Interviewer: The target is ADP-ribosylation factor 6a, with this sequence: MCQDKIRPLWRHYYTGTQGLIFVVDCADRDRIDEARQELHRIINDREMRDAIILIFANKQDLPDAMKPHEIQEKLGLTRIRDRNWYVQPSCATTGDGLYEGLTWLTSNYKS

The starting minibinder is: MKYKLKIFEEDGKPYIAIFDENGEKPKIPVMFADVLSKGRDYEEYSEEEKERVERFAELIAELLQ

The predicted pose of the binder on its target:
């Protein structure tokens, strides 16, 4: 018995994504410009135009880690005024900060 | 009323979709990415990366309870 492919039904209700979770390694200063380029490529996609932007600034427990304000500047977020973004310090291996960041996401998305 | 949560792939990218209890209309489609995504499809993610996406999905479901 053959069955046609079924398209995801959620595409019938809206044309985009409501949130982005973007994780950055705050101890890796050599890759932060690459992270900036990837972030901006994603958020400028038409699928993402309505998405709120949650940045996990991960590995904050390390001594060389870039602090949240430095991450904001190096990612070019301080120049974004028409999007809702948030930088949450985190340590993904311990779970520190994850609950707080995801609370922001679930409290702030547009339904 | 509880939310339902599904992880799915669309155009190669992982999404976390949150539905109301009756499940027919997604409430929050959320894309996951990190610095290592670089346009890779979700099926190319390592098992560690996939576990991270699943961990986020579980926490979101917990927060919405």
């Amino acid at each position: 018995m053959c069955q046609d492919k079924i398209r995801p039904l959620w595409r019938h209700y809206y044309t985009g994504t409501q949130g982005l979770i973007f994780v950055v390694d705050c101890a890796d200063r050599d890759r932060i410009d690459e992270a900036r380029q990837e972030l901006h490529r994603i958020i400028n996609d038409r699928e993402m135009r309505d998405a709120i932007i949650l940045i996990f600034a991960n590995k904050q427990d390390l001594p060389d880690a870039m602090k949240p304000h430095e991450i904001q500047e190096k990612l070019g977020l301080t120049r974004i005024r028409d999007r809702n973004w948030y930088v949450q310090p985190s340590c993904a291996t311990t779970g520190d900060g994850l609950y707080e960041g995801l609370t922001w996401l679930t409290s702030n998305y547009k339904s | 009323m509880k939310y339902k949560l599904k992880i799915f792939e669309e155009d190669g990218k992982p999404y976390i979709a949150i539905f109301d209890e009756n499940g027919e209309k997604p409430k929050i489609p959320v894309m996951f990415a990190d610095v290592l995504s670089k346009g890779r499809d979700y099926e190319e993610y390592s098992e560690e990366e996939k576990e991270r996406v699943e961990r986020f999905a579980e926490l979101i479901a917990e927060l919405l309870q």

Designer: Every structure and change in binding discussed here is a computed prediction rather than a measurement.

Interviewer: Will F32L+D34E+F56Y let the binder engage the target more strongly?

Designer: Yes, more strongly in the prediction, so this variant becomes the reference. On the binder's third strand, Leu32 keeps the target's Ile21 but gives up Val23, while Glu34 lies against Val23 as aspartate did. In the binder's helix, Tyr56 also loses Val23, retaining the target's Ile21, Phe56 and Leu98. These contacts don't explain the gain.

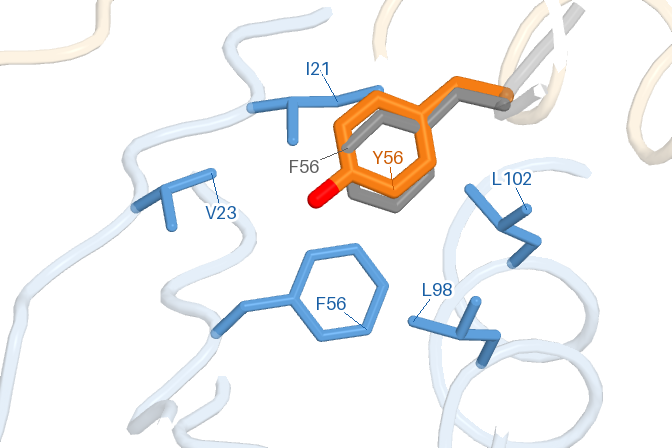
F56Y near the target's Ile21, Val23, Phe56, Leu98 and Leu102, with the old side chain gray, the new one orange and target residues blue. The close-ups each come from a single predicted structure, whose polar contacts are dashed; a bond that most other predictions lack is treated as absent in the text.

Interviewer: Would I7Y+V30Q+L63N be a stronger or a weaker candidate?

Designer: Far weaker, it seems, with no reliable pose predicted. The binder's Ile7 had no lasting contact, but its third-strand Val30 rested on the target's Gly19, Ile21 and Leu105, and its helical Leu63 on Tyr99, Leu102 and Thr106. Polar amides probably suit those largely hydrophobic patches poorly.

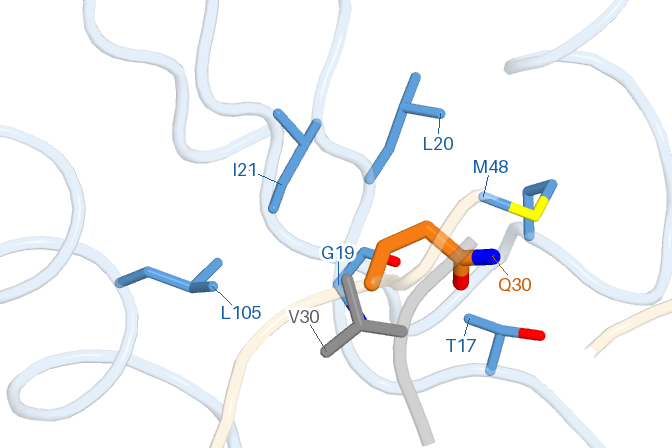
V30Q laid onto the reference pose, near the target's Gly19, Ile21 and Leu105.

Interviewer: What's the verdict on E34K+V35I?

Designer: Very unfavourable for predicted binding, and the complex has no dependable arrangement. The binder's Glu34 lay against the target's Val23, and Val35, in the following loop, grazed Phe22, Val23 and Ala35. Either the reversed charge or the longer branched side chain could be responsible.

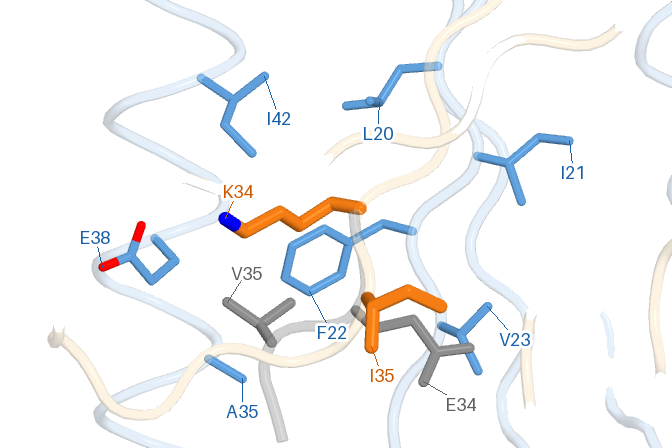
E34K+V35I beside the target's Phe22, Val23, Ala35 and Glu38.

Interviewer: For binding, is E10K+K27Y+L32P an upgrade or a downgrade?

Designer: A large predicted downgrade, without a credible pose. The binder's first-strand Glu10 formed salt bridges with the target's Arg7 and Arg11, which lysine should repel. Proline tends to disrupt strands, and here it replaces the leucine resting on the target's Ile21. The binder's Lys27 only brushed Tyr14 and Tyr109, so its part is less clear.

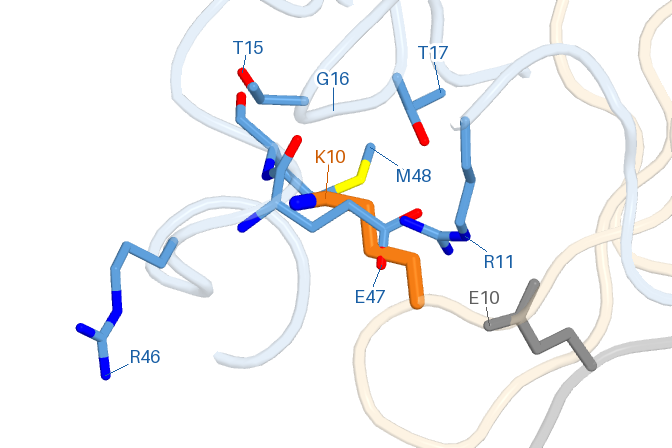
E10K laid onto the reference pose, near the target's Arg11 and Glu47.

Interviewer: Will L36E+L63N let the binder engage more strongly?

Designer: No, less strongly, by the prediction. The binder's loop residue Leu36 leaned on the target's Asp25, whereas Glu36 merely grazes Arg31. Asn63 retains only a faint touch on Tyr99, losing Leu102 and Thr106. New hydrogen bonds elsewhere, to the target's Tyr14 and Thr17, apparently cannot offset the lost packing and a broken salt bridge from the binder's Lys13 to Glu38.

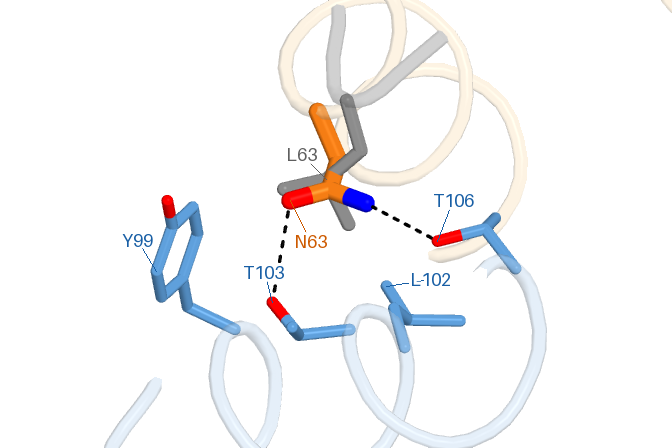
L63N facing the target's Tyr99, Leu102, Thr103 and Thr106.

Interviewer: Would K6L+E9V+Y56N make a stronger or a weaker candidate?

Designer: Much weaker, it appears, and the binder cannot be placed with confidence. Its first-strand Lys6 scarcely reached the target's Ile6, and Glu9 had no regular partner. Tyr56 covered the target's Ile21, Phe56 and Leu98, so a small polar residue there is a plausible culprit, though not an isolated one.

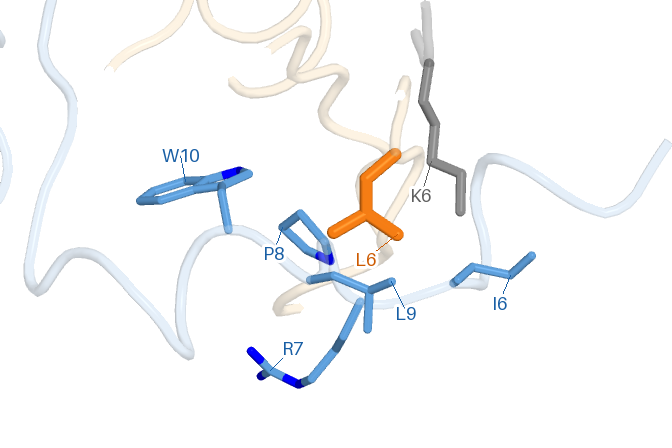
K6L laid onto the reference pose, near the target's Ile6, Arg7 and Trp10.

Interviewer: What's the verdict on Y15F+K25W+E62D?

Designer: Strongly unfavourable in the model, which settles on no convincing pose. The binder's second-strand Tyr15 lightly touched the target's Trp10, Arg11, Thr17 and Glu47, its loop residue Lys25 brushed Tyr13, and its helical Glu62 had no steady contact. Such light contacts don't account for the loss.

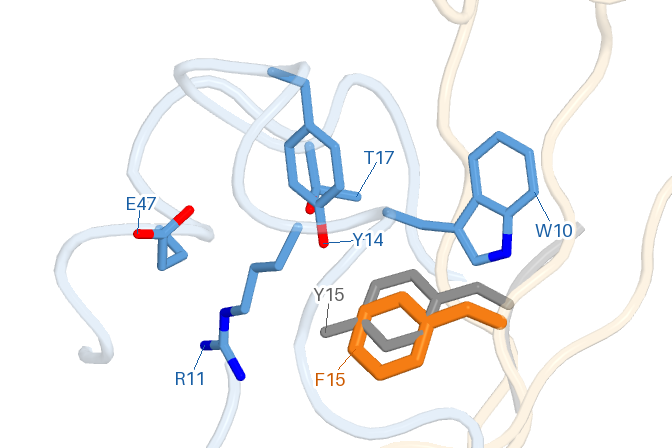
Y15F near the target's Trp10, Arg11, Thr17 and Glu47.

Interviewer: Is I7R+F8Q+L63I an upgrade or a downgrade?

Designer: A steep predicted downgrade, again lacking a trustworthy pose. The binder's Ile7 had no lasting target contact, but neighbouring Phe8 sat against the target's Pro8 and Trp10, packing that glutamine would imitate poorly. Isoleucine keeps position 63 hydrophobic, although its branching may fit the helix less well.

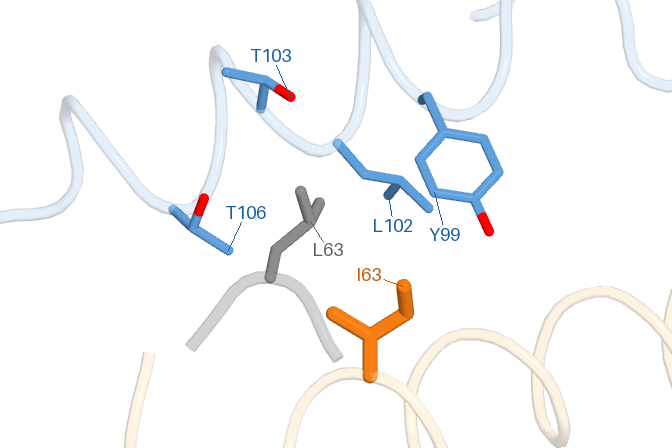
L63I laid onto the reference pose, facing the target's Tyr99, Leu102 and Thr106.

Interviewer: Will I7W+K38N strengthen the binder's hold?

Designer: No, the predicted hold is weaker. The binder's Trp7 finds no steady partner either. Its loop residue 38 goes from grazing the target's Glu34 to packing against Arg31, with a backbone hydrogen bond. However, the binder shifts, its Pro26 and Pro29 leave the target's Tyr14, and its Lys13 loses Glu38, which may outweigh the new contacts.

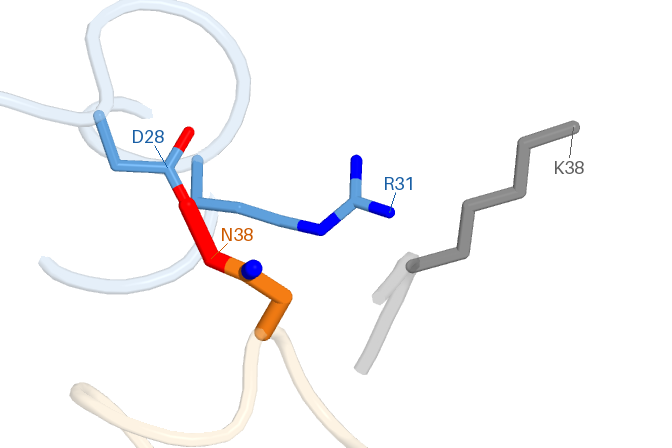
K38N near the target's Asp28 and Arg31, with the old binder laid onto the new pose.

Interviewer: Would P29Q be a stronger or a weaker candidate?

Designer: Far stronger, the prediction suggests, and it becomes the reference. On the binder's third strand, Pro29 packed against the target's Tyr14 and Gln18 and paired with Gln18's backbone. Gln29 pairs with both Gln18 and Gly19, and hydrogen-bonds to Thr17 and the backbone of Gly16. Glutamine supplies a backbone NH, which proline lacks, and a polar side chain, so it probably secures this end of the strand pairing.

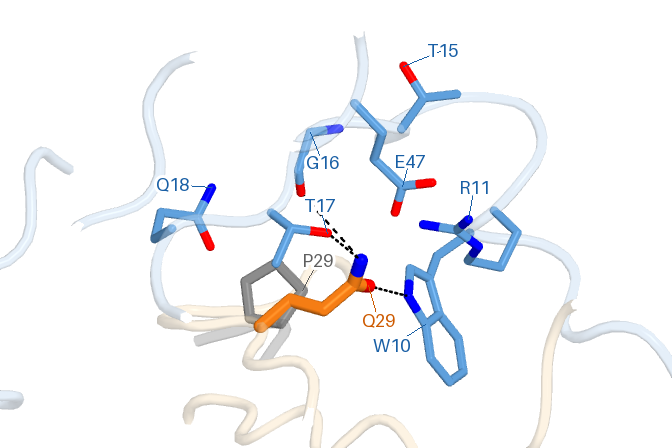
P29Q beside the target's Gly16, Thr17 and Gln18.

Interviewer: What's the verdict on L32F+Y56V?

Designer: Neutral. Predicted binding is about unchanged, so the reference stays. The binder's Phe32 adds the target's Val23 to Ile21, while Val56 trades the target's Phe56 and Leu98 for Leu102. The binder's Leu59 picks up Leu98. This hydrophobic face seems to accept different distributions of bulk.

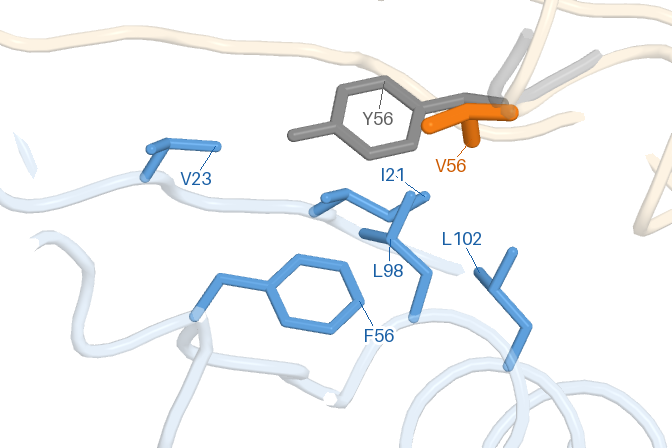
Y56V near the target's Phe56, Leu98 and Leu102.

Interviewer: Is V30I+R52E+L63F an upgrade or a downgrade?

Designer: A major downgrade in predicted binding. The binder's Ile30 keeps the target's Ile21 but loses Gly19 and Leu105, and Phe63 exchanges Thr106 for Thr103. Helix position 52 just brushes the target's Ala92 with either charge. The pose moves and the binder's Leu59 leaves Leu102, suggesting that the larger side chains fit poorly.

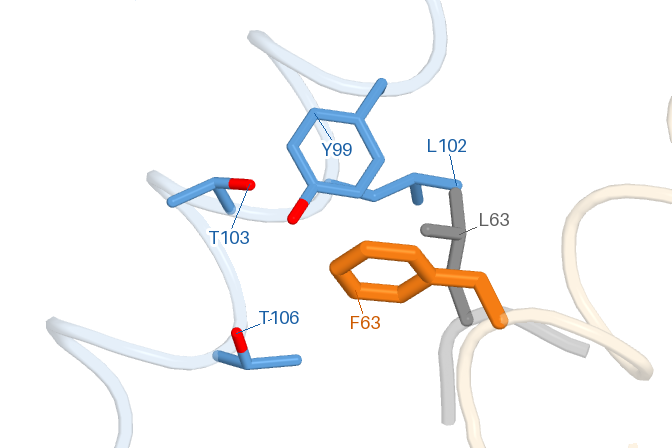
L63F near the target's Tyr99, Leu102, Thr103 and Thr106, with the old binder laid onto the new pose.

Interviewer: Will I18V+E34D+L64A let the binder engage more strongly?

Designer: Yes, the model favours it, and it becomes the reference. The binder's second-strand position 18 has no steady target contact before or after. Asp34, the starting residue restored, still meets the target's Val23, while Ala64 at the helix end only skims Thr106, where leucine packed. The binder's Glu10 gains packing against Arg11, but the contacts offer no clear explanation.

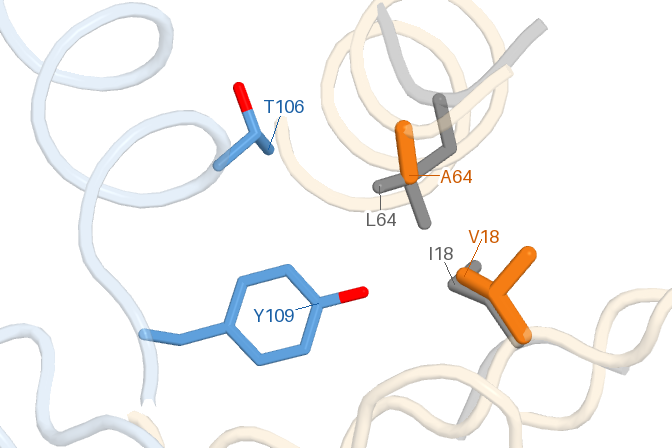
L64A and I18V, shown with the target's Thr106 and Tyr109.

Interviewer: Would V35F+L36P be a stronger or a weaker candidate?

Designer: Stronger, it seems from the prediction, so both mutations carry forward. The binder's Phe35 keeps valine's packing on the target's Phe22 and Ala35 and its backbone pairing with Val23, and now also lies against Arg31, Glu34 and Glu38. Pro36 makes only glancing contacts where leucine leaned on Asp25, and the binder's Lys38 gains a salt bridge to Glu34. The ring's broader coverage probably helps, though proline may contribute by stiffening the loop.

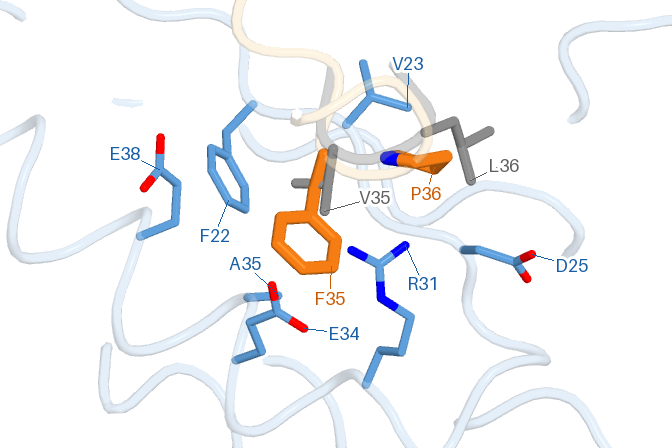
V35F+L36P near the target's Phe22, Val23, Asp25, Arg31, Glu34, Ala35 and Glu38.

Interviewer: What's the verdict on K25F+Q29Y+V30L?

Designer: Heavily unfavourable as modelled, with no well-defined pose. The binder's Lys25 had no stable contact. Tyrosine removes the Gln29 amide beside the target's Thr17, and leucine enlarges Val30 against Gly19, Ile21 and Leu105. Any of these mutations could be at fault.

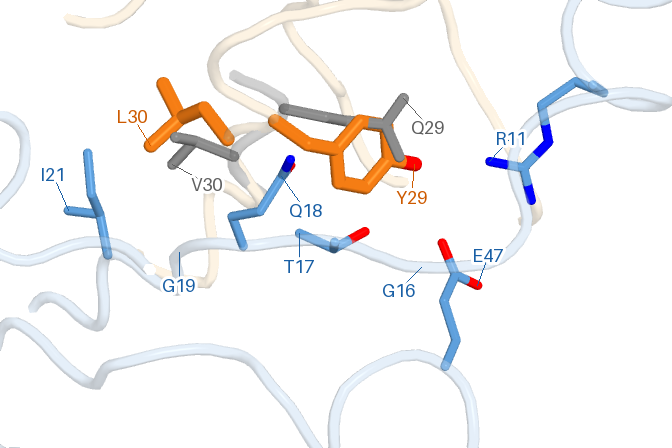
Q29Y+V30L laid onto the reference pose, near the target's Thr17, Gln18, Gly19 and Ile21.

Interviewer: Is K25F by itself an upgrade or a downgrade?

Designer: A large predicted downgrade. The binder's Phe25 hardly reaches the target's Thr15, yet the pose shifts. Other binder aromatics settle against the target's Trp10 and Tyr13, while the salt bridges from Glu10 to the target's Arg11 and from Lys13 to its Glu38 disappear. The effect looks indirect, and it means the previous result cannot be pinned on positions 29 and 30.

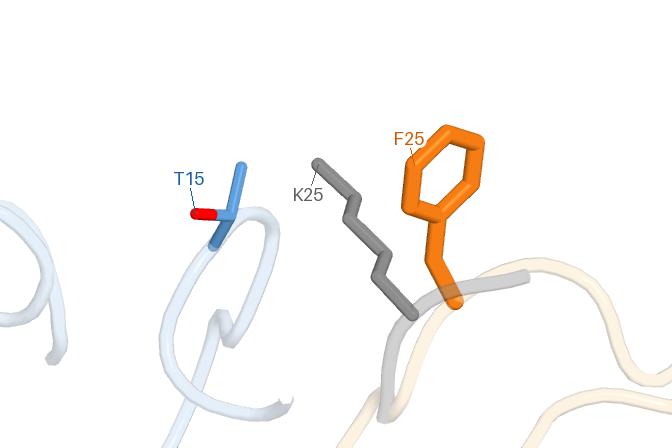
K25F near the target's Thr15, with the old binder laid onto the new pose.

Interviewer: Will Y3W+A33F+L59Y let the binder engage more strongly?

Designer: No, far less strongly in the prediction. The binder's Trp3, in a loop, grazes the target's Tyr109, where tyrosine had no steady contact, and helical Tyr59 moves from Leu102 to Leu98. Third-strand Phe33 reaches the target's Glu34, Ala35 and Glu38 but loses alanine's backbone pairing with Ile21. The pose shifts and the same salt bridges break, perhaps because the ring crowds the paired strands.

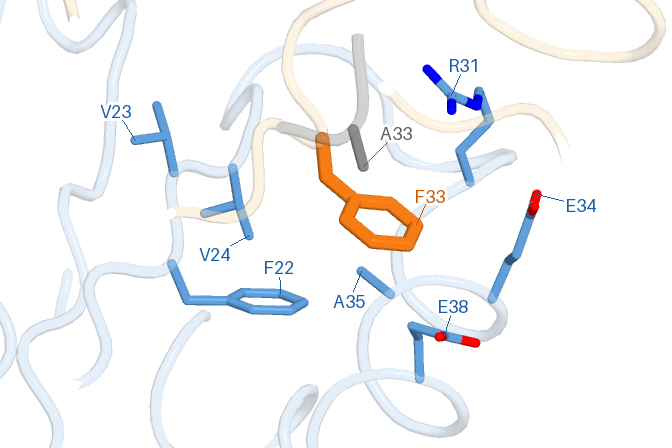
A33F near the target's Phe22, Val23, Glu34, Ala35 and Glu38, with the old binder laid onto the new pose.

Interviewer: Which design comes out best?

Designer: The one carrying I18V+P29Q+F32L+V35F+L36P+F56Y+L64A, which has a confidently modelled interface and is predicted to bind far better than the start. Its sequence is: MKYKLKIFEEDGKPYIAVFDENGEKPKIQVMLADFPSKGRDYEEYSEEEKERVERYAELIAELAQ

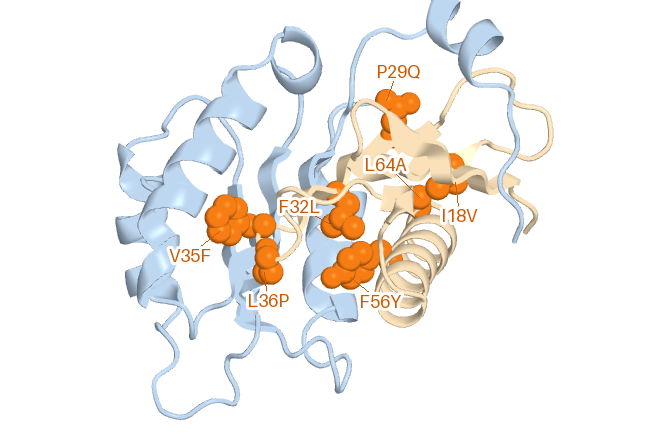
The final complex, with the target pale blue, the binder pale orange and side chains that differ from the start as orange spheres.

Interviewer: What does this target want from a binder?

Designer: The predictions favour a strand that pairs its backbone with the target from Gln18 to Val23. Binder Gln29, hydrogen-bonding to Thr17, has the clearest support. The strand continues with compact Val30, hydrophobic Met31 against the target's Leu20, Ile42 and Met48, leucine or phenylalanine at 32, and small Ala33. Aromatic Phe35, accompanied by Pro36, covers the target's Phe22 and adjacent helix.

They also favour a hydrophobic helix face, at binder positions 56, 59, 60 and 63, against the target's Leu98, Tyr99, Leu102, Leu105 and Thr106. Position 56 seems flexible about size, while every variant replacing Leu63 fares worse. Around this core, the binder's Phe8, Phe19 and Pro26 meet Trp10, and its Glu10, Lys13 and Lys38 form salt bridges with Arg11, Glu38 and Glu34, respectively.

The predictions argue most directly against phenylalanine at binder position 25. With less certainty, since those mutations come in combinations, they discourage polar residues at 8, 30, 56 and 63, extra bulk at 30 and 33, proline within the pairing strand, and lysine at 10 or 34.